# A minibinder against a halobacterial output domain

A tyrosine supplied the only aromatic ring in the site on this target, a halobacterial output domain-containing protein. The rest included a patch of isoleucine, proline and threonine, a stretch of accessible backbone, and several acidic side chains.

Target sequence: MTDESERSSADEQDVTTEPVRAQYEWSSTAPSTAVIETVAIAVNRAPTTLEPLYESLDPDALDTLLRPTGSASSDVETVTVSFNFADWQVTVHSRGDVIVRANSDER

Starting binder, 86 residues: PPPLFNVAELKNPVEGLRLLLEIVIFYGKIRSRFARREFVRYVEEIAERFPGDPDFQRLYEIAKHAKSNEVFDEIRAIVERLLAAQ

In silico complex, binder last:
């Protein structure tokens, strides 16, 4: 059951949020672009207001690692990259998933 | 999947400049080779949408021949100046 109704005040933690998940086709969208887009959704802000991604990681390295043709010789293995972007933890899977969650120690 | 920026809905060149400002800021936060390639495609689409506009033709020539991420700063400055003159 999703929490479509208001929570019944079971927990008083205000730092717990559902991760934001999005699915992309790496043949159509670069992973670095997908990260910015998904983080914008997660923080409910326009992407143009976000911190620069290139200050958090090398976007060319991310794109090259996850491109369909840049994989290891046996392209059946799953690749996962996790990193911090601003106050958010971002996980990117070679199969197209981008997952954004708040850092639980946000002060 | 739907495009990140919808050029087809532009009604006039001023809307084109505003959208291009959003696009250049967006890809300028990424600054990868793929971001530059996508950015050039969008400039081309806007220029084709308004083929008689010399500002978009100039912007497309700059973007098409870009060899570095400095293009994002250069084009953003031009677009901001053009918008300020409206």
């Amino acid at each position: 059951m999703t929490d479509e109704s208001e929570r019944s005040s079971a927990d008083e933690q205000d730092v717990t949020t559902e991760p934001v998940r999005a699915q992309y086709e790496w043949s159509s969208t670069a992973p670095s672009t997908a990260v910015i887009e998904t983080v914008a959704i997660a923080v409910n802000r326009a992407p143009t207001t976000l911190e620069p991604l290139y200050e958090s990681l090398d976007p060319d390295a991310l794109d090259t690692l996850l491109r369909p043709t840049g994989s290891a010789s046996s392209d059946v293995e799953t690749v996962t990259v996790s990193f911090n972007f601003a106050d958010w933890q971002v996980t990117v899977h070679s199969r197209g998933d981008v997952i954004v969650r708040a850092n639980s120690d946000e002060r | 999947p739907p495009p990140l920026f919808n050029v087809a809905e532009l009604k006039n060149p001023v809307e084109g400049l505003r959208l291009l400002l959003e696009i250049v800021i967006f890809y300028g936060k990424i600054r990868s080779r793929f971001a530059r390639r996508e950015f050039v495609r969008y400039v081309e689409e806007i220029a084709e949408r308004f083929p008689g506009d010399p500002d978009f033709q100039r912007l497309y020539e700059i973007a098409k021949h870009a060899k570095s991420n400095e293009v994002f700063d250069e084009i953003r400055a031009i677009v901001e100046r053009l918008l300020a003159a409206q």

The binder met this surface mainly through the end of helix 1, a short connecting loop and the start of helix 2. Each mutant was made from, and compared with, the best design so far, called the reference. All structures here, and all gains, losses and ties, were computed rather than measured.

## The start of helix 2

F34Y added a hydroxyl to a binder ring that lay against target A30 and R67. What it produced was tighter predicted binding, and the mutation was carried forward. Y34 still rested on target A30 but no longer on R67. A more polar ring may have suited this position, although no new hydrogen bond appeared to account for the gain.

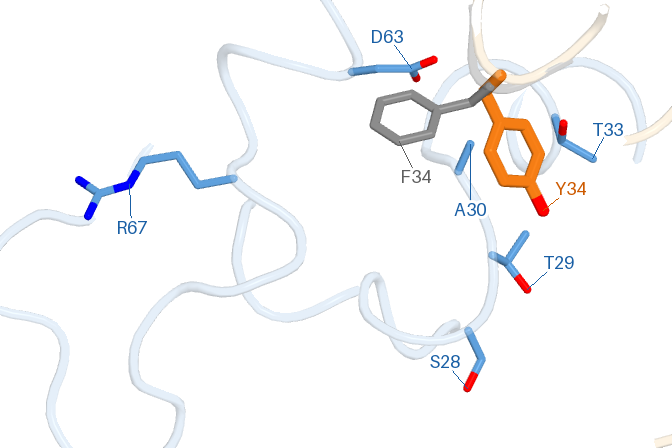
F34Y near target A30 and R67, with the old side chain in gray, the new one in orange and target residues in blue. Each close-up shows one of several predicted models, with close polar atoms joined by dashes; a bond that most other predictions lack is treated as absent in the text.

## The end of helix 1

K29R altered a busy residue. The binder's lysine hydrogen-bonded to the backbone of target T48 and L50 and lay along those residues and P52, while its main chain paired with that of target L53 and Y54. When arginine was introduced, predicted binding declined. R29 kept the bonds to T48 and L50, but its packing shrank to P52 and the main-chain bond to Y54 disappeared. The broader guanidinium group probably fitted this stretch less closely.

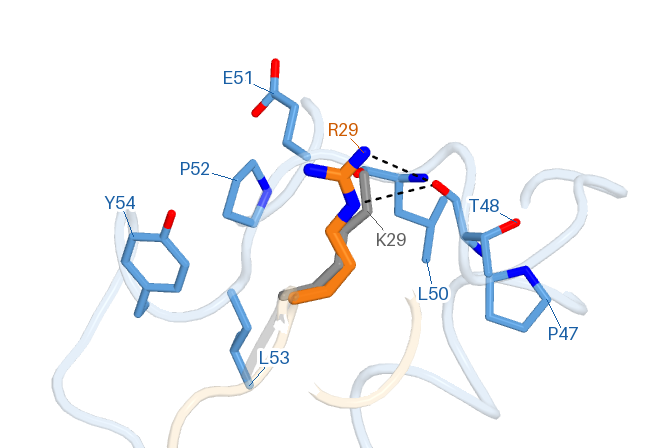
K29R beside target T48, L50, P52, L53 and Y54.

I30Q put an amide in place of the binder isoleucine that sat against target S32, T33 and I36. The mutant was predicted to fall far short of the reference. It could not be placed on the target with confidence, so its contacts were unknown; a likely cause was the cost of burying a polar group against target I36.

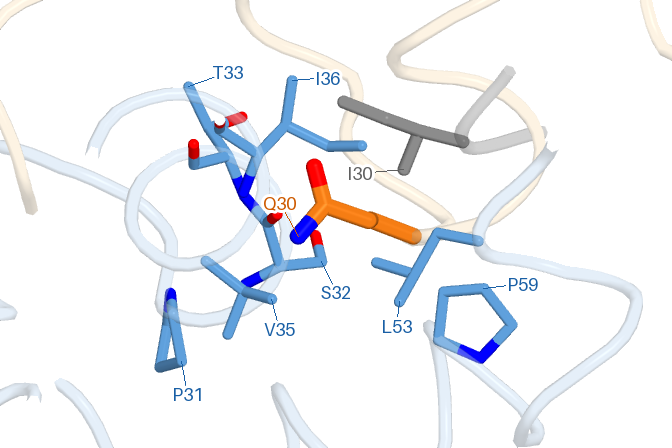
I30Q laid onto the earlier design's pose, with target S32, T33 and I36.

F26Q replaced the binder ring that covered target T33, I36 and P47, one helical turn earlier. The result was much weaker modelled binding. No reliable arrangement of the complex emerged. Glutamine presumably could not supply the broad nonpolar face that phenylalanine had offered this patch.

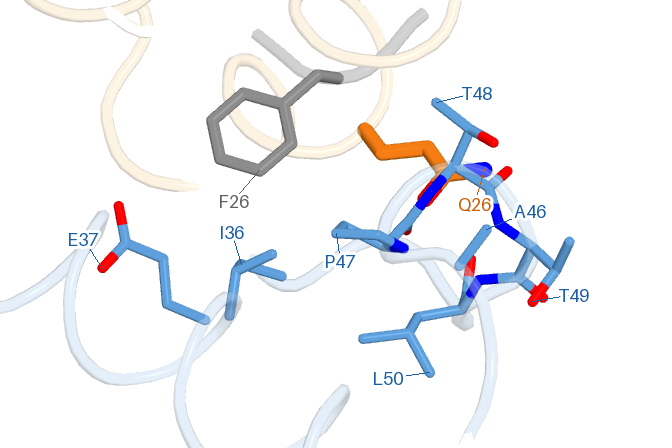
F26Q superimposed on the earlier pose, near target I36, E37 and P47.

I30W set a large aromatic group at the binder's contact with target S32, T33 and I36. With tryptophan in place, predicted binding dropped steeply, and the binder's position became uncertain. Taken with the glutamine mutant, this suggested that position 30 needed a compact shape as well as hydrophobicity.

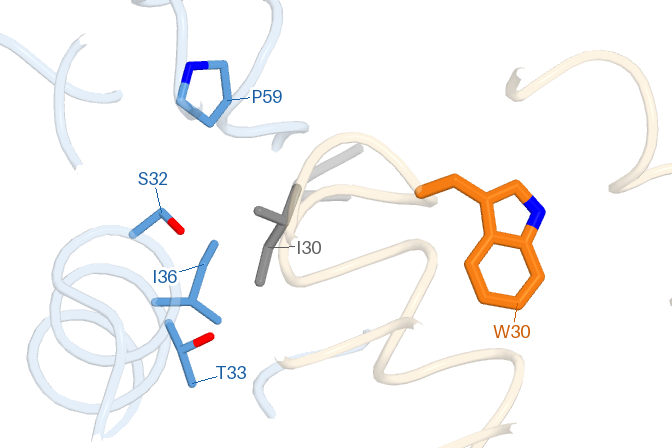
I30W laid onto the earlier pose, with target S32, T33, I36 and P59.

K29F exchanged the binder lysine running along target T48, L50 and P52 for a rigid ring. This mutant underperformed the reference by a wide computed margin and had no dependable binding geometry. Phenylalanine could not make the lysine's side-chain hydrogen bonds, and its ring may have been too wide to let the two backbones meet.

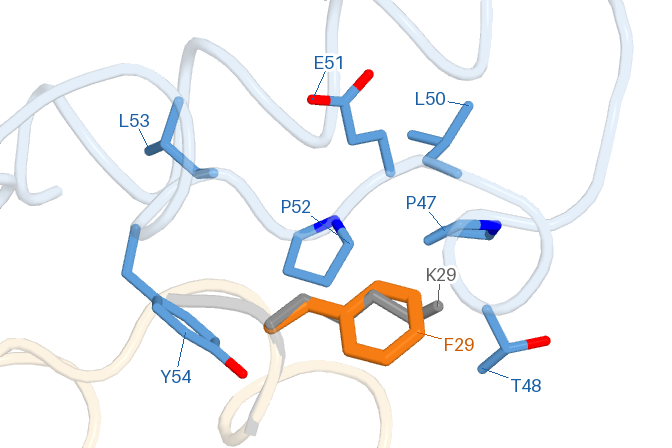
K29F near target T48, L50, P52 and Y54.

K29I+L82R gave that same lysine position a branched aliphatic side chain and put arginine in binder helix 4, where L82 had no lasting contact with the target. Together they produced tighter predicted binding, and both entered the reference. I29 gave up the side-chain hydrogen bonds, but nestled against target I36 and P52 and preserved the main-chain pairing with L53 and Y54. R82 did not engage the target. Better nonpolar packing at position 29 was a plausible explanation, though neither mutation was tested alone.

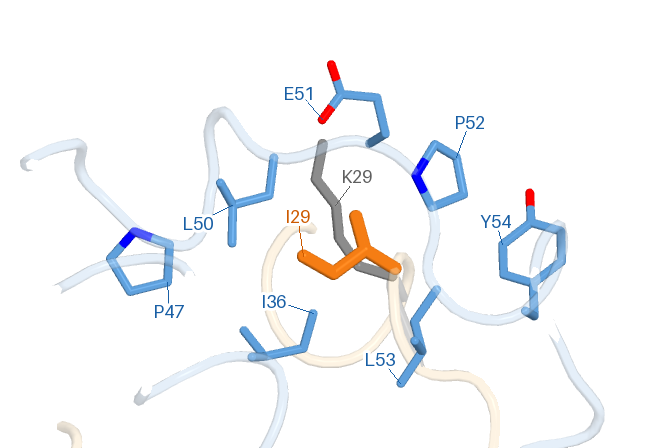
K29I among target I36, P52, L53 and Y54.

## The connecting loop and the periphery

P3S changed a proline in the binder's N-terminal loop that made no persistent target contact. When serine was introduced, modelled binding declined. S3 made no such contact either, so the interface did not explain the loss. The proline may have helped restrain the end of the chain.

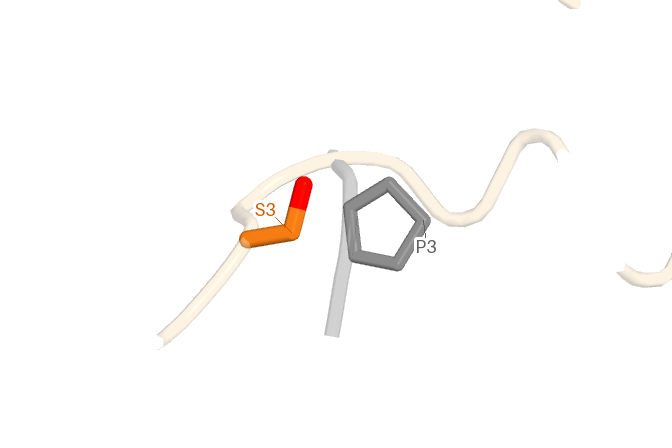
P3S, with no target residue close enough to be drawn.

R31W+R33L removed two binder arginines. R31, in the connecting loop, leaned on target Y54, the site's tyrosine. In this reference R33 lay against target D60 and held it through both a salt bridge and a backbone hydrogen bond. The double mutant was predicted to perform far worse, and it could not be positioned reliably. Leucine could not form the salt bridge and tryptophan may have sat poorly beside the tyrosine, but the two effects could not be separated.

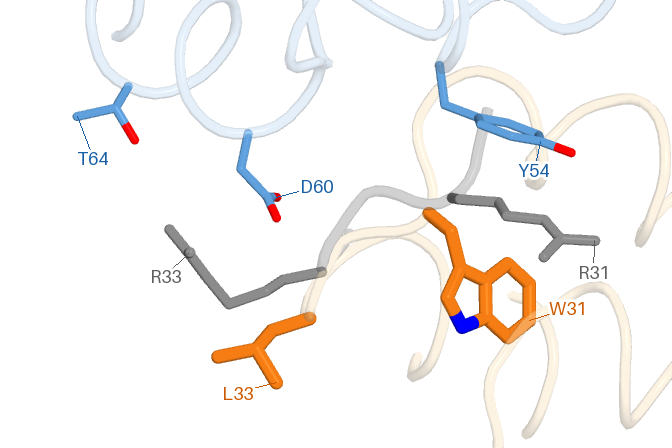
R31W+R33L laid onto the earlier pose, with target Y54, D60 and T64.

R58E+L59A reversed a charge and trimmed a leucine in binder helix 3, where neither residue was in regular contact with the target. Predicted binding came out essentially unaltered, and the reference was retained. The new side chains also stayed out of the interface, which probably explained the indifference.

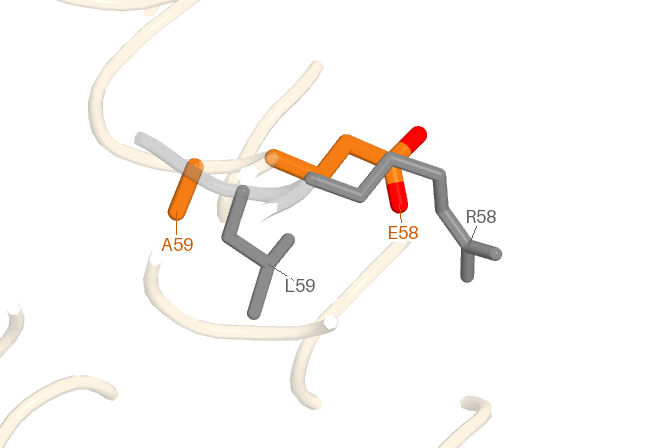
R58E+L59A, with no target residue within drawing distance.

R31M+R33A replaced the binder arginines facing target Y54 and D60, this time with a flexible neutral chain and a methyl group. With these in the reference, predicted binding weakened. M31 still touched Y54 and A33 kept the backbone hydrogen bond to D60, but the salt bridge and the packing against D60 were gone. Binder I29 also lost its main-chain bond to target Y54. Either loss could have contributed, and the second showed the disturbance spreading beyond the mutated residues.

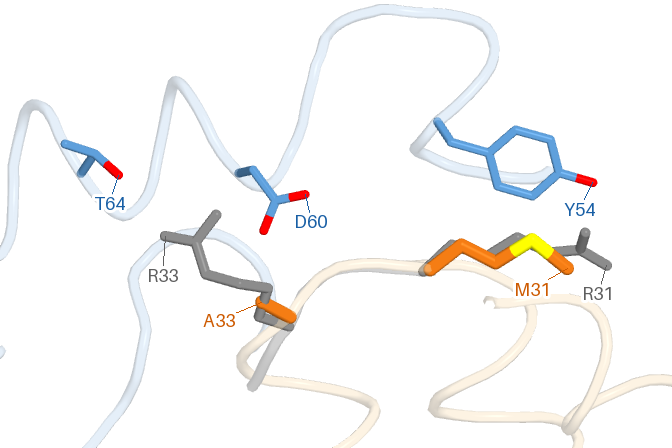
R31M+R33A opposite target Y54, D60 and T64.

L4V+S32R shortened the binder leucine that touched target E37 and enlarged the binder loop serine that rested against target P59. The mutant trailed far behind the reference in predicted binding, with no trustworthy pose. Arginine might have been too bulky for the serine's place, despite the acidic target residues nearby, but a contribution from L4V could not be excluded.

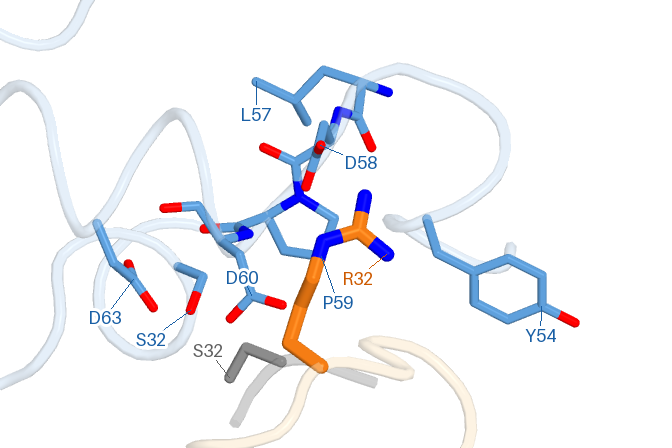
Binder S32R superimposed on the earlier pose, near target D58, P59, D60 and D63.

## Helices 1 and 3

I30Y placed a phenol ring where the binder's isoleucine contacted target T33 and I36. What it produced was far weaker predicted binding, and the complex was left poorly defined. Glutamine, tryptophan and tyrosine had now all fared badly here, consistent with a snug nonpolar space that accepted neither polarity nor extra bulk.

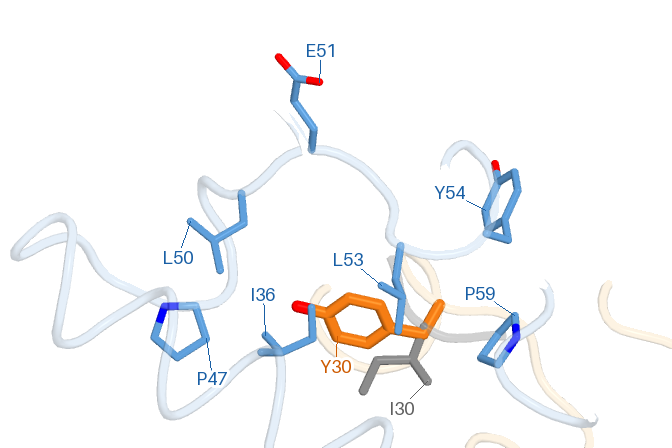
I30Y with target I36, P47, L53 and P59.

I62R put a charge on binder helix 3, at an isoleucine with no sustained target contact. When it was introduced, computed binding improved, and the mutant became the reference. R62 had no steady partner on the target either, so contacts did not explain the gain. Added positive charge may have complemented this acidic target at a distance, or arginine may simply have suited the binder's own surface.

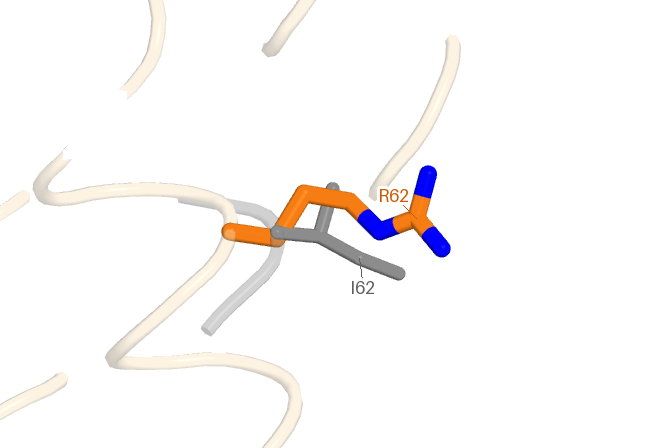
I62R, with no target residue near enough to show.

I29L moved the branch point of the binder side chain that now touched target I36, T48 and P52. The mutant was predicted to perform about like the reference, so isoleucine stayed. L29 traded target T48 for L50 while retaining I36, P52 and the main-chain pairing with L53 and Y54, and binder I30 picked up target P59. Either aliphatic isomer apparently filled the space adequately, and the added contact brought no clear benefit.

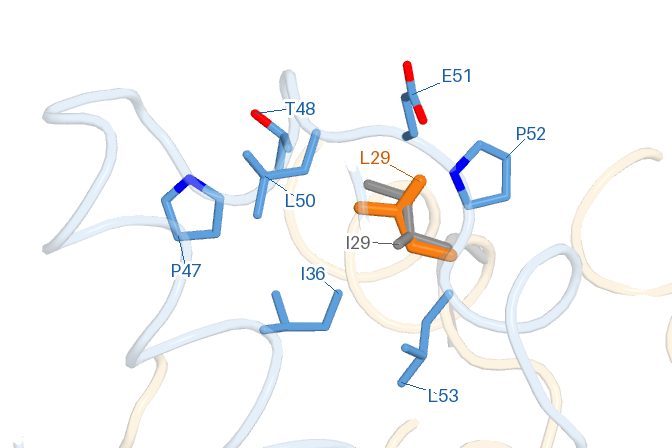
I29L among target I36, T48, L50 and P52.

## The contacts with target Y54 and T48

R31M changed only the binder arginine lying on target Y54, leaving R33 intact. It produced much weaker predicted binding. Methionine still reached the tyrosine, but binder I29 again lost its main-chain bond to Y54, suggesting that arginine helped hold the loop in a shape that permitted the pairing. The contacts did not explain why this drop exceeded that of R31M+R33A, which had been compared with an earlier reference.

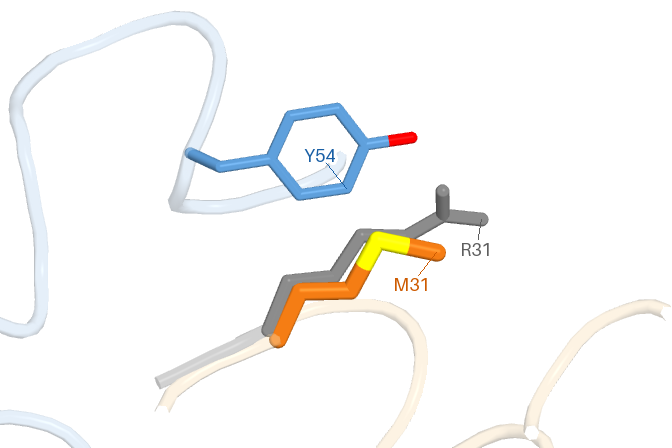
R31M beside target Y54.

I25T put a smaller, more polar residue on binder helix 1, where isoleucine met target T48. On its introduction, modelled binding declined. T25 still touched T48, but probably buried less nonpolar surface in doing so.

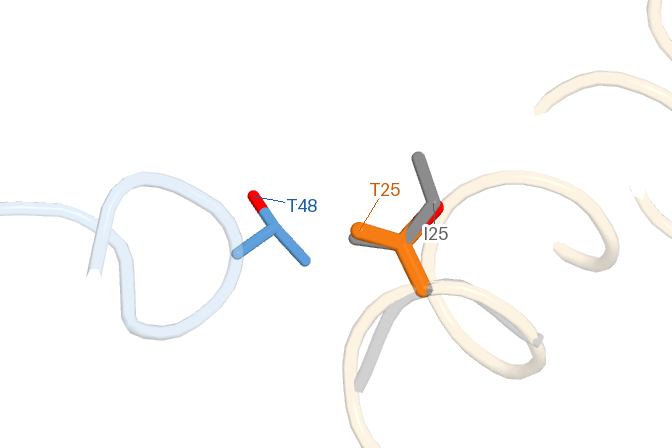
I25T beside target T48.

R31D swapped the binder's long, positive side chain on target Y54 for a short, negative one. This mutant was computed to underperform the reference badly, and no convincing placement was found. Aspartate was probably too short to lie across the ring, and its charge may have been unwelcome on an acidic target. Together with the methionine result, this pointed to a role for the guanidinium group, perhaps through a cation–π interaction.

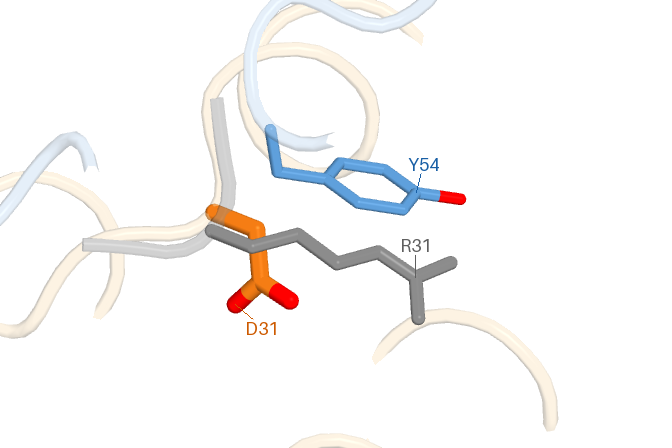
R31D laid onto the earlier pose, with target Y54.

## The interface as a whole

The best design carried K29I+F34Y+I62R+L82R. It was predicted to bind far better than the starting binder, and its interface was modelled with confidence.

Final sequence: PPPLFNVAELKNPVEGLRLLLEIVIFYGIIRSRYARREFVRYVEEIAERFPGDPDFQRLYERAKHAKSNEVFDEIRAIVERRLAAQ

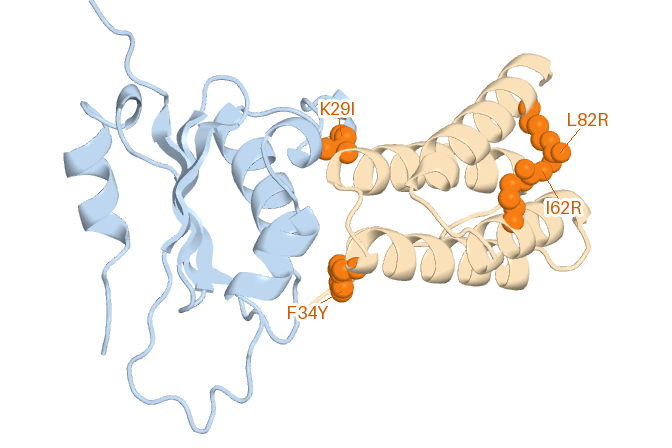
The whole final complex, with the target in pale blue, the binder in pale orange and side chains that differ from the start as orange spheres.

The predictions favored a closely fitted nonpolar face at the end of binder helix 1. That meant F26 over target T33, I36 and P47, a compact I30 against target S32, T33 and I36, and isoleucine over threonine at position 25 beside target T48. At binder position 29, isoleucine and leucine served about equally, each reaching target I36 and P52 while the main chain paired with L53 and Y54.

Beyond that face, they favored binder R31 on target Y54 and tyrosine over phenylalanine at position 34, next to target A30. The best design also kept a small S32 against target P59 and an R33 salt bridge to target D60, though these two binder positions were only changed alongside others. Away from the interface, binder P3 and R62 were preferred for reasons the contacts left open.

The predictions argued against glutamine at binder positions 26 and 30, aromatic rings at 29 and 30, arginine at 29, and every tested replacement of R31. They also disfavored each mutant seen to lose the main-chain bond to target Y54, even when a side chain still touched that tyrosine.